# Antibody interface swaps against a Polynucleobacter HicB family protein

The target was a HicB family protein from Polynucleobacter: MPQYPAKLTKDGSNILVTFRDVPEAITFGANEKEALENAVDALETGLSLYIDCGKDWPKPSTKMDCERLVFTSNKFVTIKSKLKHDRE

The starting antibody Fv, numbered sequentially along each chain, was: VH: EVQLVQSGAEVKKPGASVKVSCKASGYTFTDAYIHWVRQAPGQGLEWIGYIIVKYGRATYARKFQGRVTMTADTSTSTVYMELSSLRSEDTAVYYCARSDSNTPTILDYWGQGTLVTVSS VL: DVQVTQSPSSLSASVGDRVTITCRSSQSLLSSDGINYLSWYLHKPGKAPQLLIYEASNRESGVPDRFSGSGSGTDFTLTISSLQPEDFATYYCQQTKRSRFTFGQGTKVEIK

Folding the sequences together gives this model.
């Protein structure tokens, strides 16, 4: 499963989540647990835009100490592989 | 009092672009998200996306990705939404709405709406 | 994306009636923080939408107490306990749990 480093930044009473490899993926949560749960959805939605344009997903960077790894789900990876195969 | 004042109505041809402005007052501009929501004739409300003003970063609904760009100008307390490659089905009233950055899910103040008409 | 579906699409009612509108989500809107991320809006022709209920059951400031929201997870209800002439409008639920928000298709409430 592809995984991407996410930066969690406190923003007032919320935690902002950004992905330097997938700038299209942004979200927030009221706490770290909520932000990371939302980050999975944001990452998958951001990566699906690449599928829509017929592009390969960005290559994941190595995690920095201040970042958290976010994984795509098995279901999402399966859908991506099928769509890429169908287009080729 | 929080106010969002939008630019005036626009008439466009298919294939053109439109840029709608939303000027905010009555709060600290950078402490909020600005959302865009539209309503086409006979249709319901449709969320387009938001911009996090403090960071200049936006999230768009999948339907609009690649055609919409949101920007913020902190010097004028104004957010812009630009929609490109217009089609007749983009005819709608476009609203901006704010949410406080502490409660970004809650769209508490809305602009008056901007009618965009796309006709051949 | 999370889909939310309202029922009914429209209804007619008399002043004083109790009105109930439902919103069903394709995924649970209950977060690990115990909050259901669902809002209700009112929209009248020629006016901007107005926030009524946030986080499933919290009434926005200035909203009359005849409006109430309830539900959790995937099933939510907006109730107007005694319909007033000014309440004819289209009502929308909106999920805000996932990174991309979605509105329900709307429920038009017409006064007889």
């Amino acid at each position: 499963m592809p995984q991407y480093p996410a930066k969690l930044t406190k923003d007032g009473s919320n935690i902002l989540v950004t992905f330097r490899d997938v700038p299209e993926a942004i979200t927030f949560g009221a706490n770290e647990k909520e932000a990371l749960e939302n980050a999975v959805d944001a990452l998958e939605t951001g990566l699906s835009l690449y599928i829509d344009c017929g592009k390969d997903w960005p290559k994941p960077s190595t995690k920095m100490d201040c970042e958290r790894l976010v994984f795509t789900s098995n279901k999402f990876v399966t859908i991506k592989s099928k769509l890429k195969h169908d287009r080729e | 009092e929080v106010q969002l004042v939008q630019s005036g109505a626009e008439v466009k041809k298919p294939g053109a672009s439109v840029k709608v402005s939303c000027k905010a007052s009555g709060y600290t501009f950078t402490d909020a998200y600005i959302h865009w929501v539209r309503q086409a004739p006979g249709q319901g409300l449709e969320w387009i996306g938001y911009i996090i003003v403090k960071y200049g970063r936006a999230t768009y609904a999948r339907k609009f990705q690649g055609r919409v760009t949101m920007t913020a100008d902190t010097s004028t307390s104004t957010v812009y939404m630009e929609l490109s490659s217009l089609r007749s089905e983009d005819t709608a009233v476009y609203y901006c709405a704010r949410s406080d950055s502490n409660t970004p899910t809650i769209l508490d103040y809305w602009g008056q709406g901007t009618l965009v008409t796309v006709s051949s | 994306d999370v889909q939310v579906t309202q029922s009914p699409s429209s209804l007619s009612a008399s002043v004083g009636d109790r009105v109930t509108i439902t919103c069903r989500s394709s995924q649970s809107l209950l977060s690990s923080d115990g909050i259901n991320y669902l809002s209700w809006y009112l929209h009248k022709p020629g006016k901007a939408p107005q926030l009524l209920i946030y986080e499933a059951s919290n009434r926005e400031s200035g909203v009359p107490d005849r409006f109430s929201g309830s539900g959790s997870g995937t099933d939510f209800t907006l109730t107007i306990s005694s319909l007033q002439p000014e309440d004819f409008a289209t009502y929308y639920c909106q999920q805000t749990k996932r990174s991309r928000f979605t509105f329900g298709q709307g429920t038009k409430v017409e006064i007889k």

All structures and binding outcomes here were computed, and none came from an assay.

## Heavy-chain CDR2 and light-chain CDR1

The first design swapped heavy-chain Thr59 to Phe and light-chain Ser31 to Tyr. The threonine had hydrogen-bonded to the backbone of target Ile26, and the serine to target Glu34. The pair was predicted to be harmful, leaving the start as the reference, the best design so far. Phe59 lay against target Ile26, Ala42 and Thr45, while Tyr31 touched target Glu34 and bonded to Asn38. Added bulk apparently failed to repay the original hydrogen bonds.

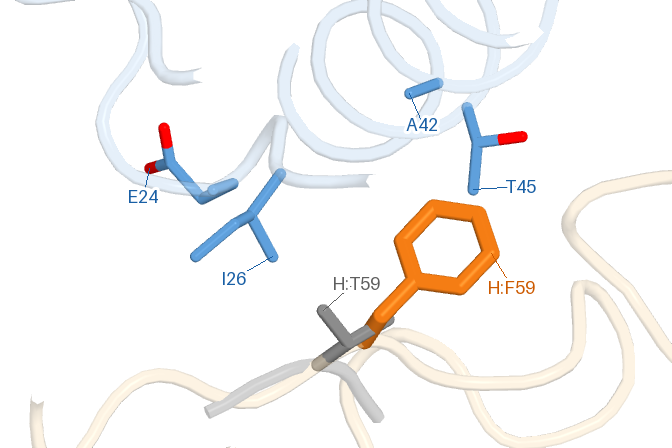
Heavy-chain Thr59 (gray) to Phe (orange), with target Glu24, Ile26, Ala42 and Thr45 (blue). The close-ups each come from a single predicted structure, whose polar contacts are dashed; the text follows the consensus of the predictions, so the two can differ.

Next came heavy-chain Tyr50 to Asn and Ala58 to Ser. The tyrosine had rested on target Phe28, and the alanine had grazed Ile26. This design was more likely to bind, by the model, and became the reference. Asn50 made no lasting contact and Ser58 still only grazed target Ile26, so the contacts did not explain the gain.

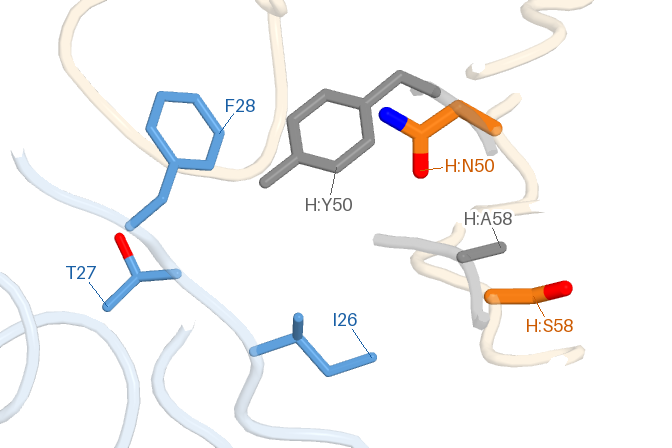
Heavy-chain Tyr50 to Asn and Ala58 to Ser, with target Ile26, Thr27 and Phe28.

## Light-chain CDR3

Light-chain Arg100 to Pro replaced a residue that hydrogen-bonded to the backbone of target Glu24 and leaned on Thr45. The swap was predicted to be very harmful. The antibody could no longer be placed with confidence, plausibly because proline donates no hydrogen bond and constrains the loop.

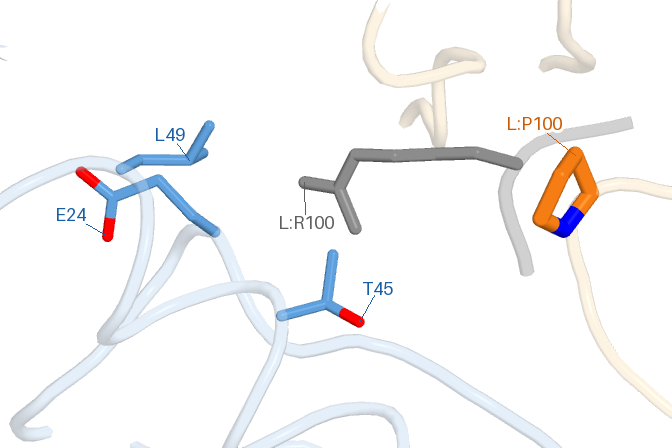
Light-chain Arg100 to Pro, with target Glu24, Thr45 and Leu49.

Light-chain Arg100 to Gly changed the same residue. By the model, binding became far less likely. Gly100 had no stable contact, and although light-chain Ser99 gained bonds to target Asp41, heavy-chain Arg57 and Arg62 lost target Thr18 and Ser48, respectively. Since flexible glycine also fared badly, the missing arginine seemed a better explanation than proline's stiffness.

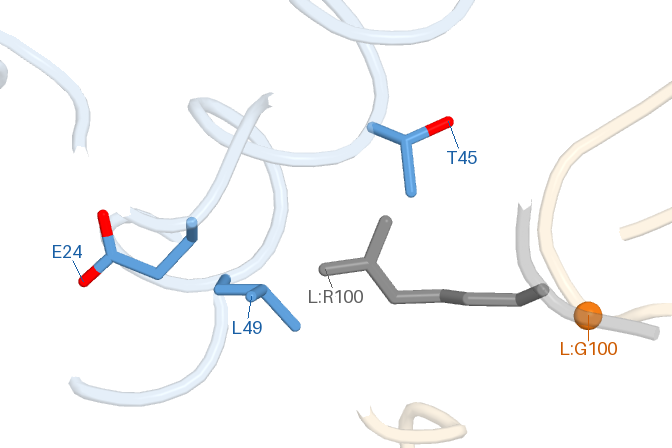
Light-chain Arg100 to Gly, with target Glu24, Thr45 and Leu49.

Another design combined light-chain Arg100 to Lys, again facing target Glu24 and Thr45, with light-chain Arg98 to Gln, where the arginine had salt-bridged target Asp41. It was predicted to be very harmful and gave no reliable arrangement. Lysine keeps the charge but lacks arginine's broad hydrogen-bonding group, which may have mattered, though neither swap was isolated.

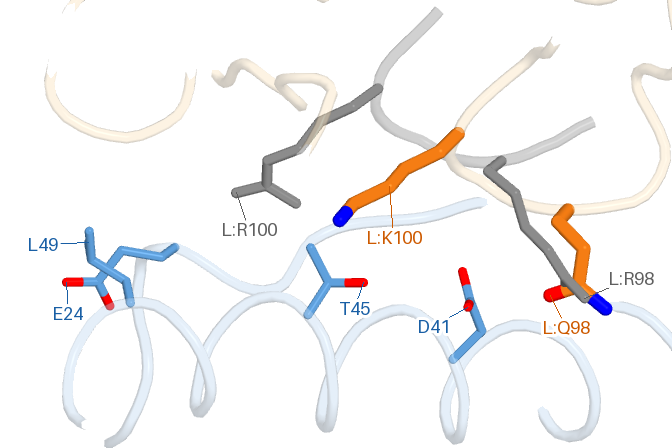
Light-chain Arg100 to Lys and Arg98 to Gln, with target Glu24, Asp41 and Thr45.

## Heavy-chain loops on the target's strands

Heavy-chain Asn102 to Thr came with heavy-chain Pro104 to Tyr. The asparagine had hydrogen-bonded to target Ser13 and Asn14, and the proline had sat against Asn14 and Phe28. The design was far less likely to bind, by the model, and its placement was uncertain. A branched residue and a large ring may have distorted a closely fitting loop.

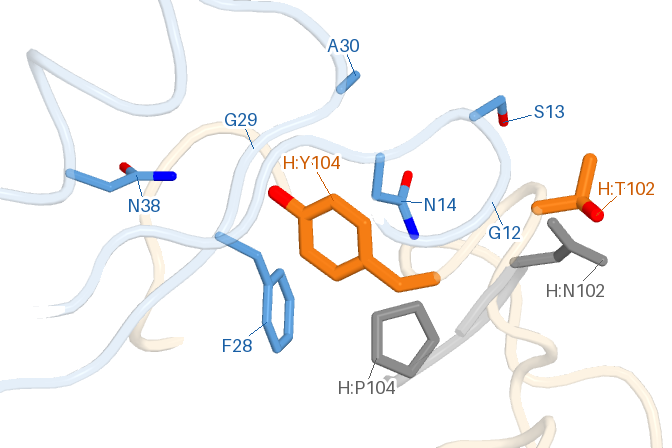
Heavy-chain Asn102 to Thr and Pro104 to Tyr, with target Ser13, Asn14 and Phe28.

Heavy-chain Arg57 to Leu altered a residue that lay across target Thr18 and Ile26 and bonded to the Pro23 backbone. Predicted to be helpful, it joined the reference. Leu57 only brushed target Leu16, Thr18 and Ile26. Lighter contact did not explain the gain, though this largely nonpolar patch might prefer an uncharged neighbor.

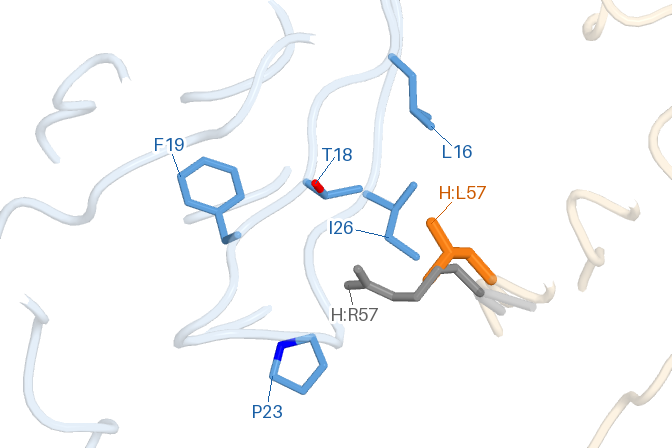
Heavy-chain Arg57 to Leu, with target Leu16, Thr18, Pro23 and Ile26.

Heavy-chain Asn102 to Ser was paired with light-chain Lys97 to Asn. The asparagine had bonded to target Ser13 and Asn14, while the lysine had skimmed Asn38. The model rated this design less likely to bind. Asn97 still skimmed target Asn38, but Ser102 kept only a bond to Ser13. Lost backbone bonds probably outweighed gains elsewhere, including a salt bridge from heavy-chain Lys54 to target Asp11.

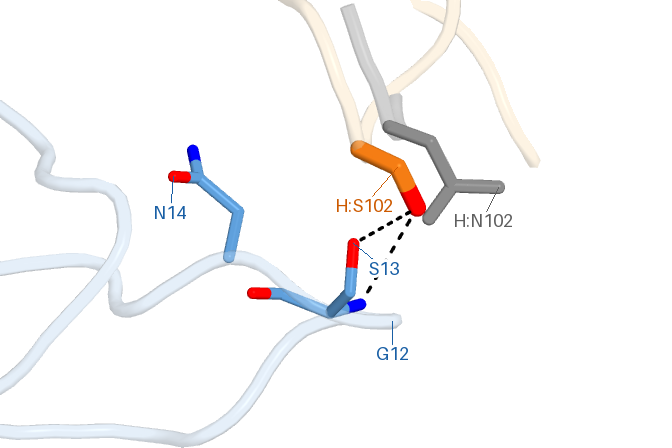
Heavy-chain Asn102 to Ser, with target Gly12, Ser13 and Asn14.

Heavy-chain Tyr55 to Asn and Pro104 to Leu followed. The tyrosine had covered target Asp11 and Leu16, and the proline Phe28. Together they were predicted to be harmful. Asn55 scarcely reached target Leu16. Leu104 touched target Asn14 and Phe28, but heavy-chain Asn102 lost its backbone bond to Asn14. Either thinner packing or a shifted loop could have been responsible.

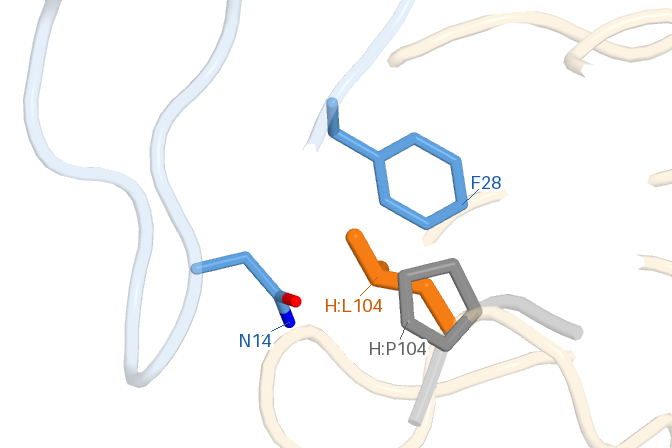
Heavy-chain Pro104 to Leu, with target Asn14 and Phe28.

## Around the target's acidic residues

Light-chain Asp33 to Ser came with light-chain Arg98 to Asn. The aspartate had pressed against target Glu34, and the arginine had salt-bridged Asp41. This design was more likely to bind, by the model, and became the reference. Ser33 hydrogen-bonded to target Glu34, and light-chain Ser31 and Tyr37 settled against that glutamate, while Asn98 hardly met target Asp41. Relief of like-charge repulsion was a plausible cause, though neither swap was tested alone.

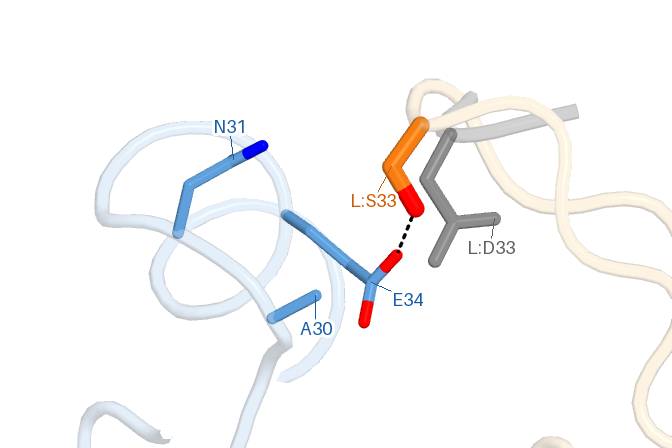
Light-chain Asp33 to Ser, with target Ala30, Asn31 and Glu34.

Light-chain Ser32 to Arg replaced a hydrogen-bond partner of target Glu37. It was predicted to be harmful. Arg32 salt-bridged that glutamate but also lay against positively charged target Lys33. Light-chain Tyr37 lost its packing with target Glu34, and heavy-chain Asn102 lost a bond to Ser13. The bridge apparently did not cover those costs.

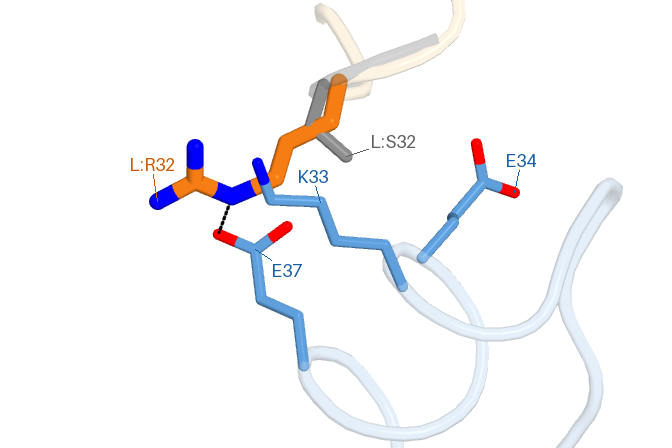
Light-chain Ser32 to Arg, with target Lys33, Glu34 and Glu37.

Heavy-chain Tyr55 to Arg was combined with light-chain Arg100 to Pro. The tyrosine had touched target Leu16, and the arginine Glu24 and Thr45. Binding was less likely, by the model. Arg55 kept target Leu16 and salt-bridged Asp11, but Pro100 held no contact, and heavy-chain Arg62 lost its bond to target Ser48. Given the earlier designs, losing Arg100 was the likelier cause.

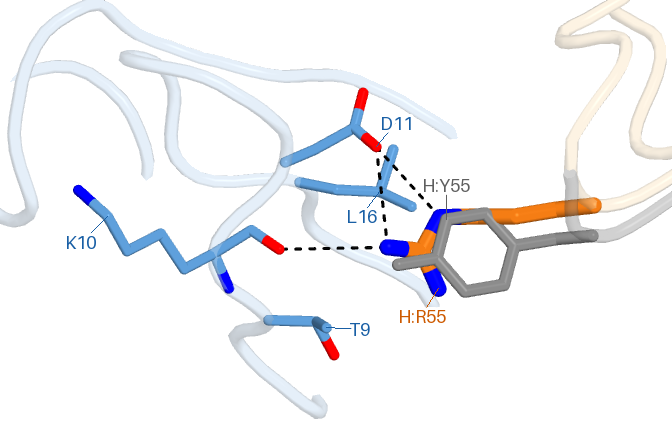
Heavy-chain Tyr55 to Arg, with target Asp11 and Leu16.

Heavy-chain Tyr55 to Arg was then paired with light-chain Asn98 to Arg, replacing residues resting on target Leu16 and grazing Asp41, respectively. The pair was predicted to be harmless, with no clear gain, so the reference stood. The arginines salt-bridged target Asp11 and Asp41, but heavy-chain Tyr33, Asn102 and Pro104 lost contacts with target Phe28, Ser13 and Asn14, perhaps cancelling the benefit.

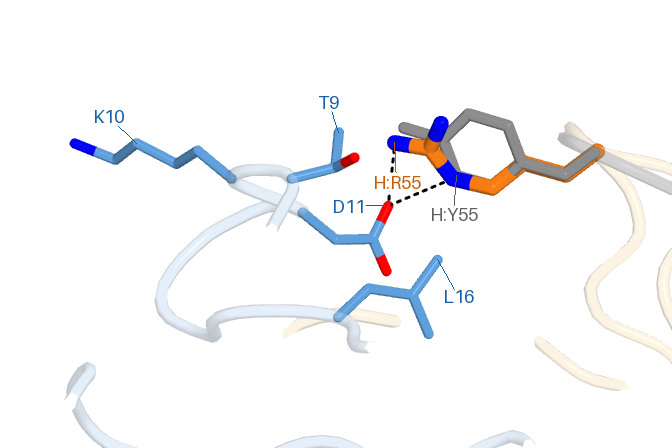
Heavy-chain Tyr55 to Arg, with target Thr9, Lys10, Asp11 and Leu16.

Heavy-chain Asn50 to Tyr accompanied light-chain Tyr37 to Arg. The asparagine had lacked a steady partner, while Tyr37 had touched and hydrogen-bonded to target Glu34. By the model, this design was about as likely to bind, and it was not kept. Tyr50 regained target Phe28 and Arg37 salt-bridged Glu34, which lost its bond to light-chain Ser31. The swaps may have been neutral or offset each other.

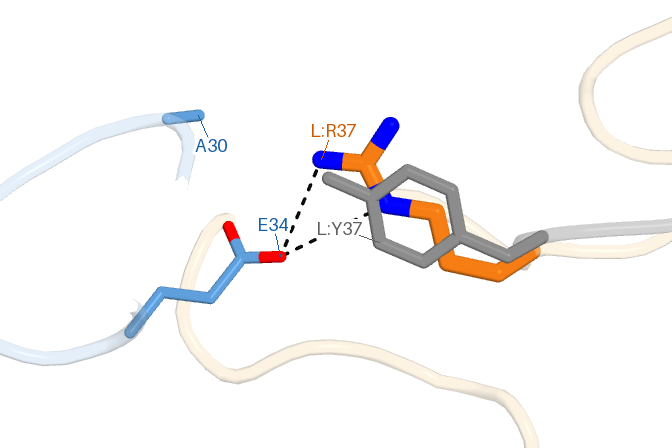
Light-chain Tyr37 to Arg, with target Ala30 and Glu34.

Light-chain Asn98 to Gln lengthened a residue that just reached target Asp41. The swap was predicted to be harmless but no better, leaving the reference unchanged. Gln98 touched and hydrogen-bonded to that aspartate, suggesting that closer contact there was worth little.

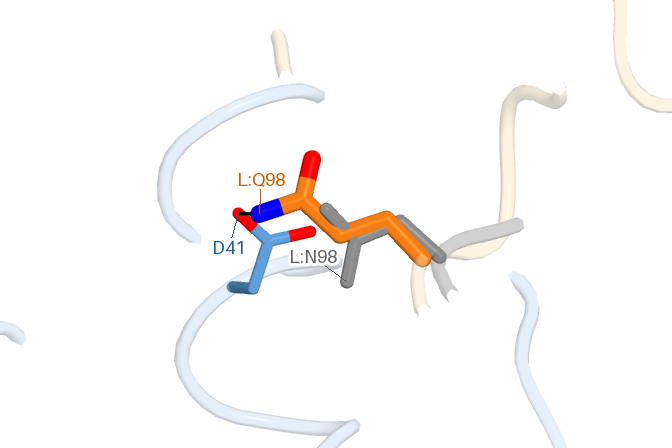
Light-chain Asn98 to Gln, with target Asp41.

## The whole interface

The best design carried heavy-chain Tyr50 to Asn, Ala58 to Ser and Arg57 to Leu, plus light-chain Asp33 to Ser and Arg98 to Asn. By the model, it was far more likely to bind than the start, with a confidently predicted interface.

Its sequence was: VH: EVQLVQSGAEVKKPGASVKVSCKASGYTFTDAYIHWVRQAPGQGLEWIGNIIVKYGLSTYARKFQGRVTMTADTSTSTVYMELSSLRSEDTAVYYCARSDSNTPTILDYWGQGTLVTVSS VL: DVQVTQSPSSLSASVGDRVTITCRSSQSLLSSSGINYLSWYLHKPGKAPQLLIYEASNRESGVPDRFSGSGSGTDFTLTISSLQPEDFATYYCQQTKNSRFTFGQGTKVEIK

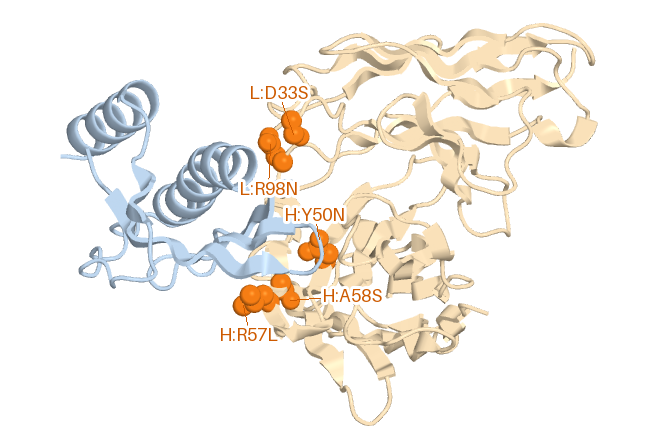
The final complex, with the target pale blue, the antibody pale orange and the swapped side chains as orange spheres.

The predictions most clearly favored light-chain Arg100 against target Glu24 and Thr45. They also favored keeping heavy-chain Asn102 and Pro104 against target Ser13, Asn14 and Phe28, although that evidence came from paired swaps. Heavy-chain Tyr33 and Thr105 on target Phe28, and heavy-chain Arg62 at target Ser48, Leu49 and Asp52, supplied further contacts but were never varied.

Near target Leu16, the model preferred leucine over arginine at heavy-chain 57 and accepted a large side chain, tyrosine or arginine, at 55. Beside target Glu34 and Glu37, it favored small, neutral hydrogen-bond donors at light-chain 31 to 33, making bulk and negative charge the things to avoid there. Light-chain 98 was tolerant, and extra salt bridges brought no predicted gain when other contacts gave way.